# A nanobody against muconolactone delta-isomerase

## The target surface

The nanobody covers a helical stretch and neighbouring loop residues of muconolactone delta-isomerase from Chitinophagaceae. Methionines form a nonpolar patch at one end of this surface, an isoleucine and a proline occupy the middle, and an arginine with polar neighbours lies at the other end.

Target sequence: MKKFQAVIHFTMDDSFMNLIPSHRTYINYLINKKIVDSYAVSMESRTVWITINAESKTEADKYLAKSPLYRYWSYHIEELVVYDGQLFRLPTVQYN

Starting nanobody (VHH): EVQLVESGGGLVQAGGSLRLSCVASGINISNHLMAWYRQPPGNERDWVATISLSTLFYADSVKGRFTVSRDNAKNTLYLQMNSLEPEDTATYYCWDYRINIWGQGTLVTVSS

The two are predicted to dock like this:
């Protein structure tokens, strides 16, 4: 299992904005399956950074291609040889 | 538990105004990317407005009429709707991009 960094630039229109909630649901699915380690978005530069666990660049690319927002993206994928930092997730409600 | 609760909907005549509120509980939304969506009767859900830290985005159909804002002290998102048209009739939802949760919606009906 290898790690890949996707660096994504996107364009926006009303259709893009309508698809965002379904895209966010898809990203949550990938995070819950431990396929995606981190997901970050900047509206300042319209950039998305996604860290993906996959066997190859081709497999990582297939995960990205399934996003509802795929047609709005211009991106590249790089293999990471070092990935280090604190693991964290957004707060969620947990039932005991 | 984390919840978003919309309020302020109702019946209003064309040309009128309403202010919608979305109160968050269980999470602080002060730095979240938040949005308003609406679903007209029998139609797909449409994006209305988005607020990030200091930047506001609006759908073309509402620019100049609607204003999104946030009151951090009350942990509340607002949508000020002016010059309402019958085409604005919909259930309005707030959505938190970061945690991917929806409110239950508040109905706005604009009569001609």
């Amino acid at each position: 299992m290898k790690k890949f960094q996707a660096v994504i630039h996107f364009t926006m229109d009303d259709s893009f904005m309508n698809l965002i909630p379904s895209h966010r649901t898809y990203i949550n699915y990938l995070i819950n399956k431990k396929i995606v380690d981190s997901y970050a978005v900047s509206m300042e530069s319209r950039t998305v950074w996604i860290t993906i666990n996959a066997e190859s660049k081709t497999e990582a690319d297939k995960y990205l291609a399934k996003s509802p927002l795929y047609r709005y993206w211009s991106y590249h994928i790089e293999e990471l040889v070092v990935y280090d930092g604190q693991l964290f997730r957004l707060p969620t409600v947990q039932y005991n | 538990e984390v919840q978003l609760v919309e309020s302020g909907g109702g019946l209003v005549q064309a040309g009128g105004s309403l202010r919608l509120s979305c109160v968050a509980s269980g999470i602080n939304i002060s730095n979240h990317l938040m949005a308003w969506y609406r679903q007209p009767p029998g139609n797909e859900r449409d994006w209305v407005a988005t607020i990030s830290l200091s930047t506001l985005f609006y759908a073309d159909s509402v620019k100049g009429r609607f204003t999104v804002s946030r009151d951090n002290a009350k942990n509340t998102l607002y949508l000020q709707m002016n010059s309402l048209e019958p085409e604005d009739t919909a259930t309005y939802y707030c959505w938190d991009y970061r945690i991917n949760i929806w409110g239950q919606g508040t109905l706005v009906t604009v009569s001609s």

Residues are numbered sequentially along each chain, not by an antibody scheme. All structures are predicted, and each effect comes from comparing modelled interfaces rather than from measurement.

At the start, the binder's framework residues Tyr37, Trp47 and Trp102 lie along the target from Asp14 to Pro21. Phe57 in CDR2 meets target Met12 and Met43, while CDR3 gathers around target Arg24. Each trial mutates the reference, meaning the best design so far, and is compared with it.

## The Arg24 helix and the methionine patch

Trial 1, N100E in CDR3, underperforms the starting design in silico. Binder Asn100 rests against target Arg24 and hydrogen-bonds to Thr25, whereas glutamate forms a salt bridge with Arg24 and a hydrogen bond to target Asn28. Meanwhile, binder Tyr97 loses target Tyr39, and binder Arg98 loses its backbone hydrogen bond to Arg24. The charge pair may not repay this disturbance of the loop.

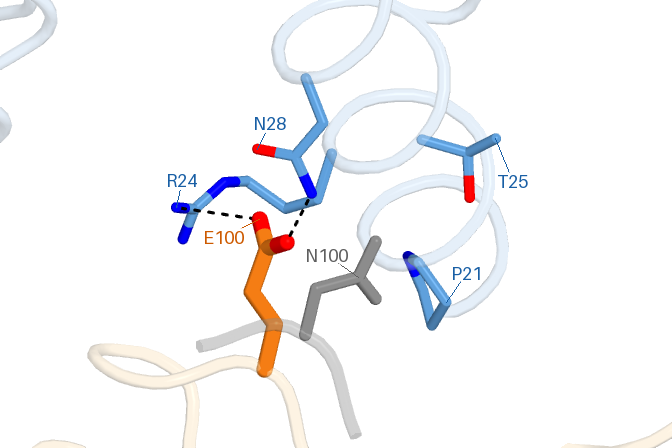
N100E, with the old side chain gray, the new one orange, and target Pro21, Arg24, Thr25 and Asn28 blue. These views use one predicted model apiece and draw its polar contacts as dashes; a bond that most other predictions lack is treated as absent in the text.

In trial 2, T50K in CDR2 is predicted to be strongly deleterious. Binder Thr50 only grazes target Met17, and the lysine variant cannot be placed reliably on the target, so its contacts are unknown. A long, charged side chain plausibly fits badly beside the nonpolar methionines.

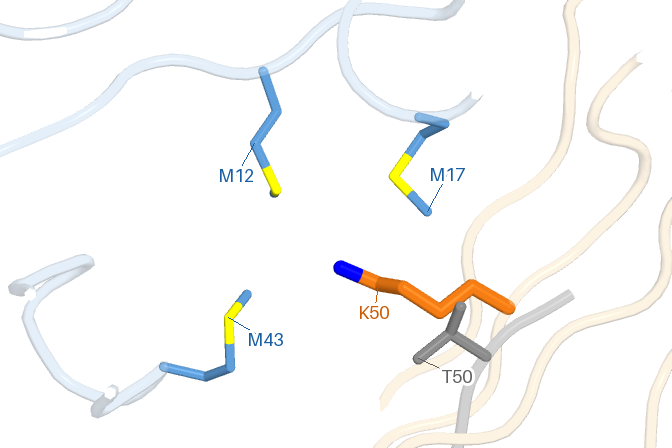
T50K with target Met12, Met17 and Met43.

Trial 3 makes F57H in CDR2, which underperforms in silico. Phenylalanine lies against target Met12 and Met43, while histidine keeps no consistent contact. Methionines favour aromatic partners, but a smaller, more polar ring is probably a poor substitute here.

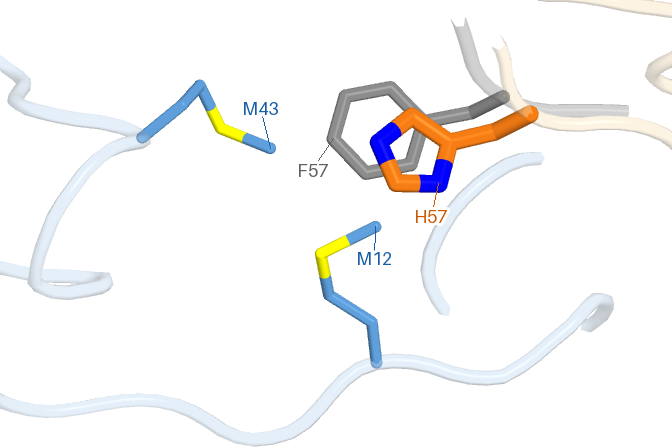
F57H with target Met12 and Met43.

Trial 4 combines T50F with W95F in CDR3, and the pair is predicted to be deleterious. Binder Phe50 reaches target Met17 and Met43. However, where binder Trp95 spans target Ile20, Pro21 and Arg24, phenylalanine retains only Pro21, and binder Tyr97 again loses target Tyr39. Reduced coverage of the helix could be the cost, though neither mutation is isolated.

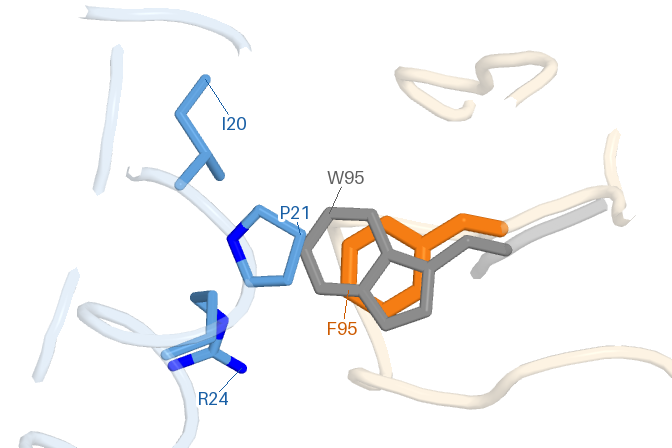
W95F with target Ile20, Pro21 and Arg24.

The CDR3 mutations of trial 5, R98S and N100L, are together predicted to be neutral. Binder Ser98 lacks the backbone hydrogen bond to target Arg24. Leucine stays against Arg24 but trades the bond to target Thr25 for contact with Asn28, while the side chain of binder Tyr97 leaves target Arg24 and Tyr39. The contacts do not explain why these losses are tolerated.

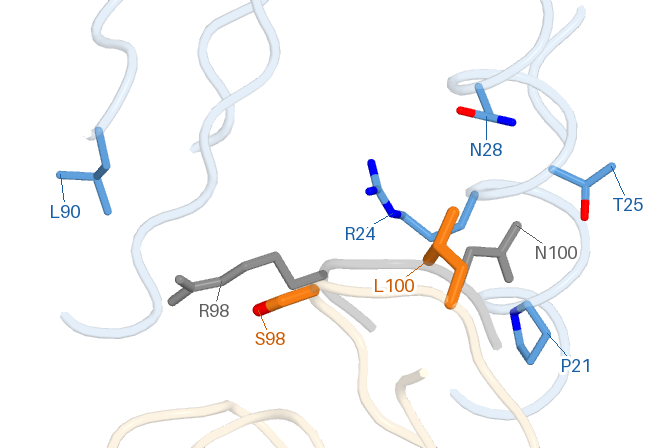
R98S and N100L with target Pro21, Arg24, Thr25, Asn28 and Leu90.

Trial 6, F57Y with W95Y, matches the reference in silico. Binder Tyr57 keeps target Met12 and Met43, and binder Leu33 gains Met43. Binder Tyr95 holds only target Pro21, and the Tyr97 side chain withdraws from target Arg24 and Tyr39. Gains and losses may cancel, and the starting design remains the reference.

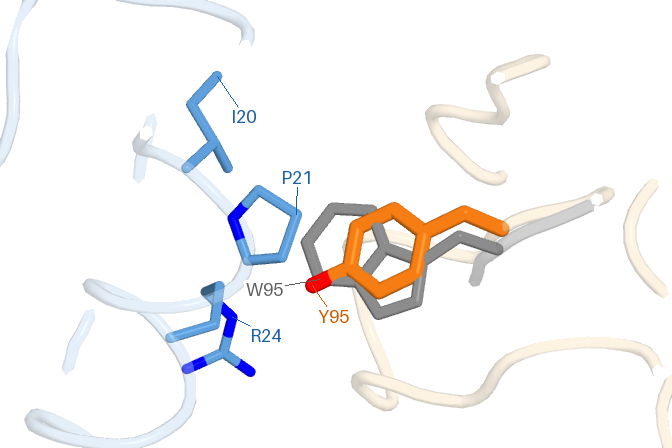
W95Y with target Ile20, Pro21 and Arg24.

## The loops around target Ile20 and Met43

Trial 7 introduces Y97G in CDR3 and outperforms the reference in silico. Removing the ring gives up its contacts with target Ile20, Arg24 and Tyr39, but the backbone hydrogen bond to Arg24 survives. The binder shifts: its Ser52 meets target Met43, its Trp95 leaves target Pro21, and its Asn100 releases target Thr25. Contacts alone do not explain the gain, but the bulky ring may have prevented a better overall fit. Y97G is carried forward.

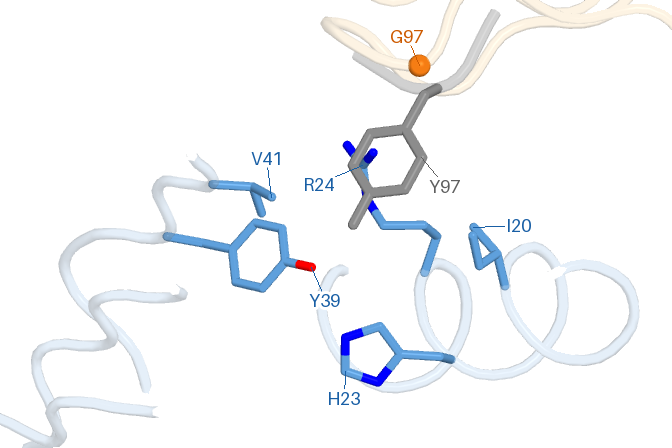
Y97G with target Ile20, His23, Arg24, Tyr39 and Val41.

L33W in CDR1, the mutation in trial 8, is predicted to be neutral. Leucine only brushes target Met43, whereas tryptophan lies against both Met17 and Met43. Binder Trp47, Thr50 and Trp95 gain contact with target Asn18, Met17 and Pro21 respectively, while binder Ser52 loses Met43. The added contact brings no clear advantage, and the reference keeps Leu33.

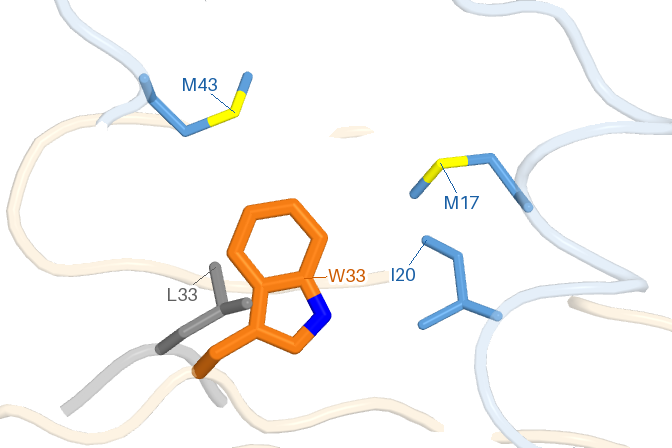
L33W with target Met17, Ile20 and Met43.

Trial 9 pairs S52Y and F57Y in CDR2, a combination predicted to be beneficial. Binder Tyr52 makes no lasting contact where serine met target Met43. Binder Tyr57 covers target Met12 and Met43 as phenylalanine did, and binder Trp47 settles against target Asn18. These small changes do not clearly account for the result, and neither tyrosine can be credited alone. Both join Gly97 in the reference.

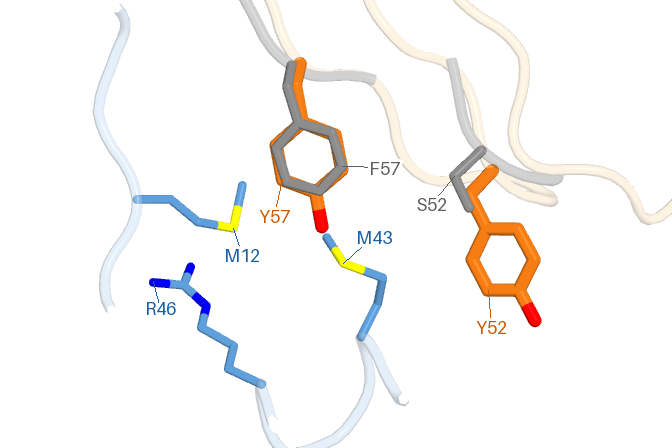
S52Y and F57Y with target Met12, Met43 and Arg46.

With Y57M and G97Y, trial 10 underperforms in silico. The restored binder Tyr97 touches target Ile20 and Arg24 and hydrogen-bonds to Tyr39, while binder Trp95 and Asn100 recover contacts along the helix. Binder Met57, however, only skims target Met12 and Met17. Either mutation could contribute, since position 57 loses its hold on the patch and position 97 reverses an earlier gain.

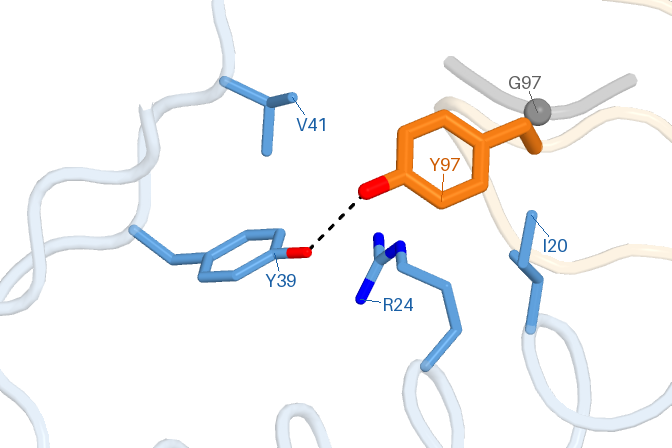
G97Y with target Ile20, Arg24, Tyr39 and Val41.

## The helix face and its flanks

Trial 11 makes N100K and underperforms by a wide margin in silico. Like asparagine, lysine lies against target Arg24, and it also reaches Asn28, but it places a positive charge beside the arginine. Farther away, binder Tyr57 loses target Met12 and binder Asp60 loses a backbone hydrogen bond to target Asp14. Repulsion is a likely contributor, although the glutamate result suggests that charge is not all that matters here.

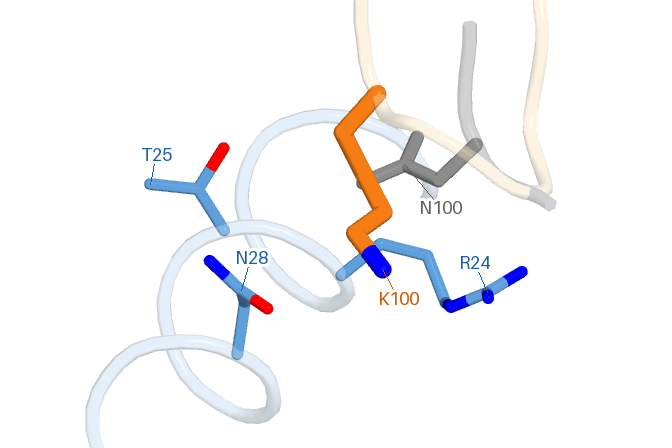
N100K with target Arg24, Thr25 and Asn28.

In trial 12, T50A plus W95Y is predicted to be neutral. Alanine, like threonine, hardly reaches target Met17. Binder Trp95 touches only target Ile20 in this reference, and tyrosine touches Pro21 instead, which may be an even exchange. Neither mutation is retained.

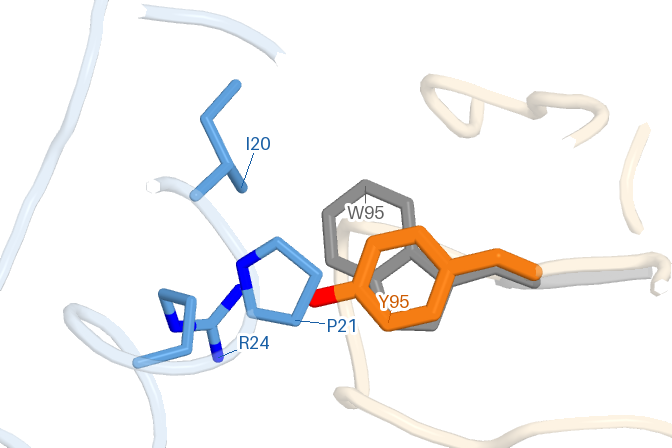
W95Y beside target Ile20, Pro21 and Arg24.

Trial 13, Y58L in CDR2, performs on a par with the reference in silico. Tyrosine has only marginal contact with target Asp14, and leucine has no persistent contact, so the position probably contributes little. Binder Tyr58 stays.

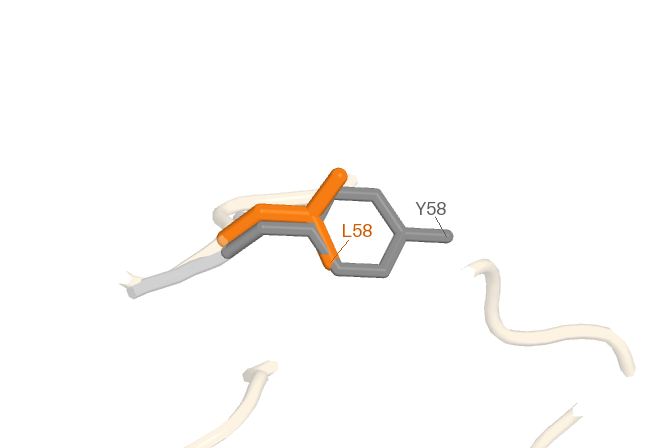
Y58L, with no target residue near enough to be drawn.

Y57H, in trial 14, is predicted to be deleterious. Histidine gives up target Met12 and Met43, the binder shifts, and its Trp47 no longer rests against target Asn18. This echoes trial 3 in a different background and supports a preference for a larger, less polar ring.

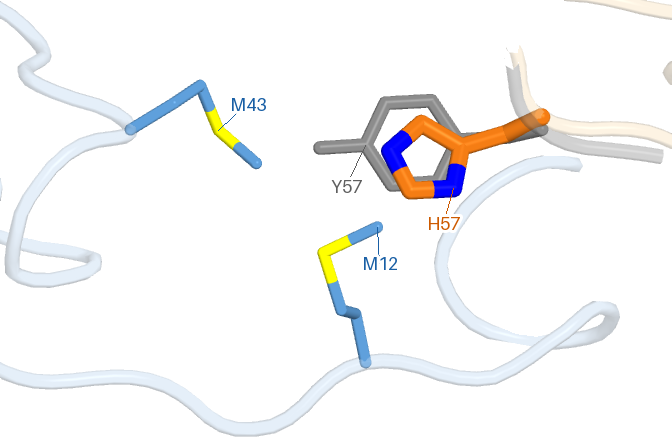
Y57H with target Met12 and Met43.

Trial 15 introduces R98I, which underperforms in silico. Binder Arg98 has little contact with target Arg24 in this reference, whereas isoleucine makes a backbone hydrogen bond to it and touches target Leu90. Binder Trp95 and Asn100 also regain target Pro21 and Thr25. These gains leave the outcome unexplained.

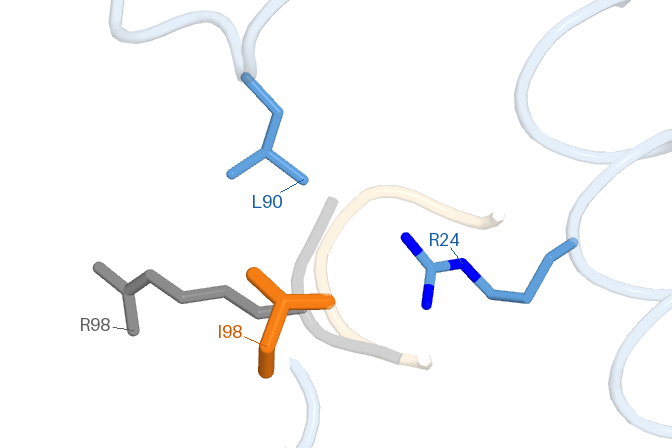
R98I with target Arg24 and Leu90.

Trial 16 combines Y57F and R98K and is predicted to be deleterious. Binder Phe57 keeps target Met43 but loses Met12, while lysine, like arginine, stays at the fringe of target Arg24. Thinner coverage of the methionines is a possible cause, but an effect of Lys98 cannot be excluded.

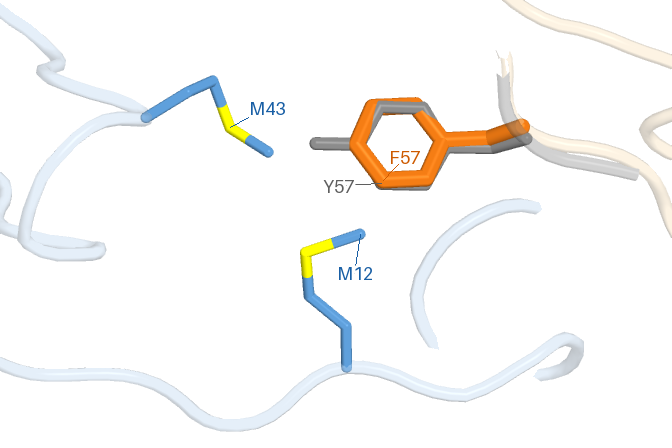
Y57F with target Met12 and Met43.

Trial 17 pairs L33W with G97L and outperforms the reference in silico. Binder Leu33 has no stable contact here, whereas tryptophan bridges target Met17, Ile20 and Met43. Binder Leu97 keeps the backbone hydrogen bond to target Arg24 and adds side-chain contact with it. Binder Trp95 regains target Pro21 and Arg24, and binder Tyr57 moves from target Met43 to Met17. Since L33W alone is neutral in an earlier reference, the gain may depend on Leu97 or on the combined setting. Both mutations are kept.

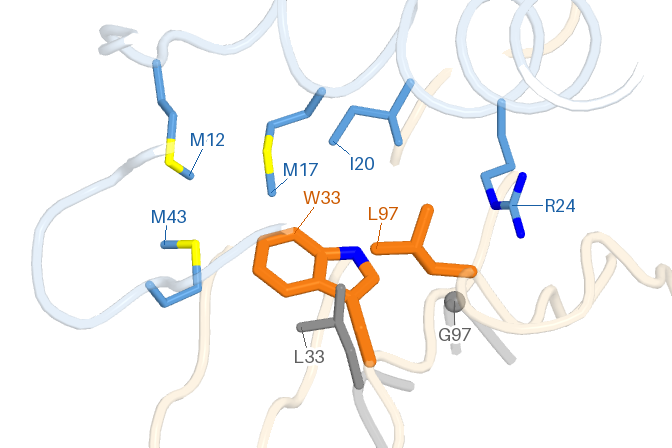
L33W and G97L with target Met12, Met17, Ile20, Arg24 and Met43.

## The whole interface

The best design is that of trial 17, which differs from the start by L33W, S52Y, F57Y and Y97L. It far outperforms the starting design in silico, and its interface is predicted with confidence.

Final sequence: EVQLVESGGGLVQAGGSLRLSCVASGINISNHWMAWYRQPPGNERDWVATIYLSTLYYADSVKGRFTVSRDNAKNTLYLQMNSLEPEDTATYYCWDLRINIWGQGTLVTVSS

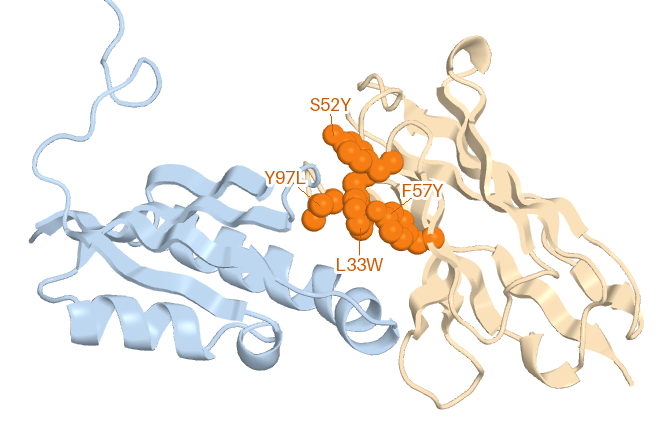
The final complex, with the target pale blue, the binder pale orange and the side chains that differ from the start as orange spheres.

The predictions favour aromatic cover over target Met12, Met17 and Met43. Binder position 57 has the clearest preference, for tyrosine or phenylalanine over histidine. Binder Trp33 and Tyr52 complete this cover in the final model, though each enters only with another mutation. Nearby, binder position 50 appears to suit a small, uncharged residue.

Along the target helix, the favoured design keeps a large aromatic at binder position 95, over target Ile20 and Pro21. Framework Tyr37, Trp47 and Trp102 also carry this part of the interface, but their alternatives are untested. Around target Arg24, the predictions favour backbone hydrogen bonds from CDR3, with glycine or leucine (alongside Trp33) rather than tyrosine at binder position 97, arginine rather than isoleucine at 98, and an uncharged residue such as asparagine at 100.

Above all, the predictions argue against lysine at binder positions 50 and 100, beside the target's methionines and arginine. They also caution against choosing a mutation for a new salt bridge or extra contact alone, since either can accompany a poorer modelled interface.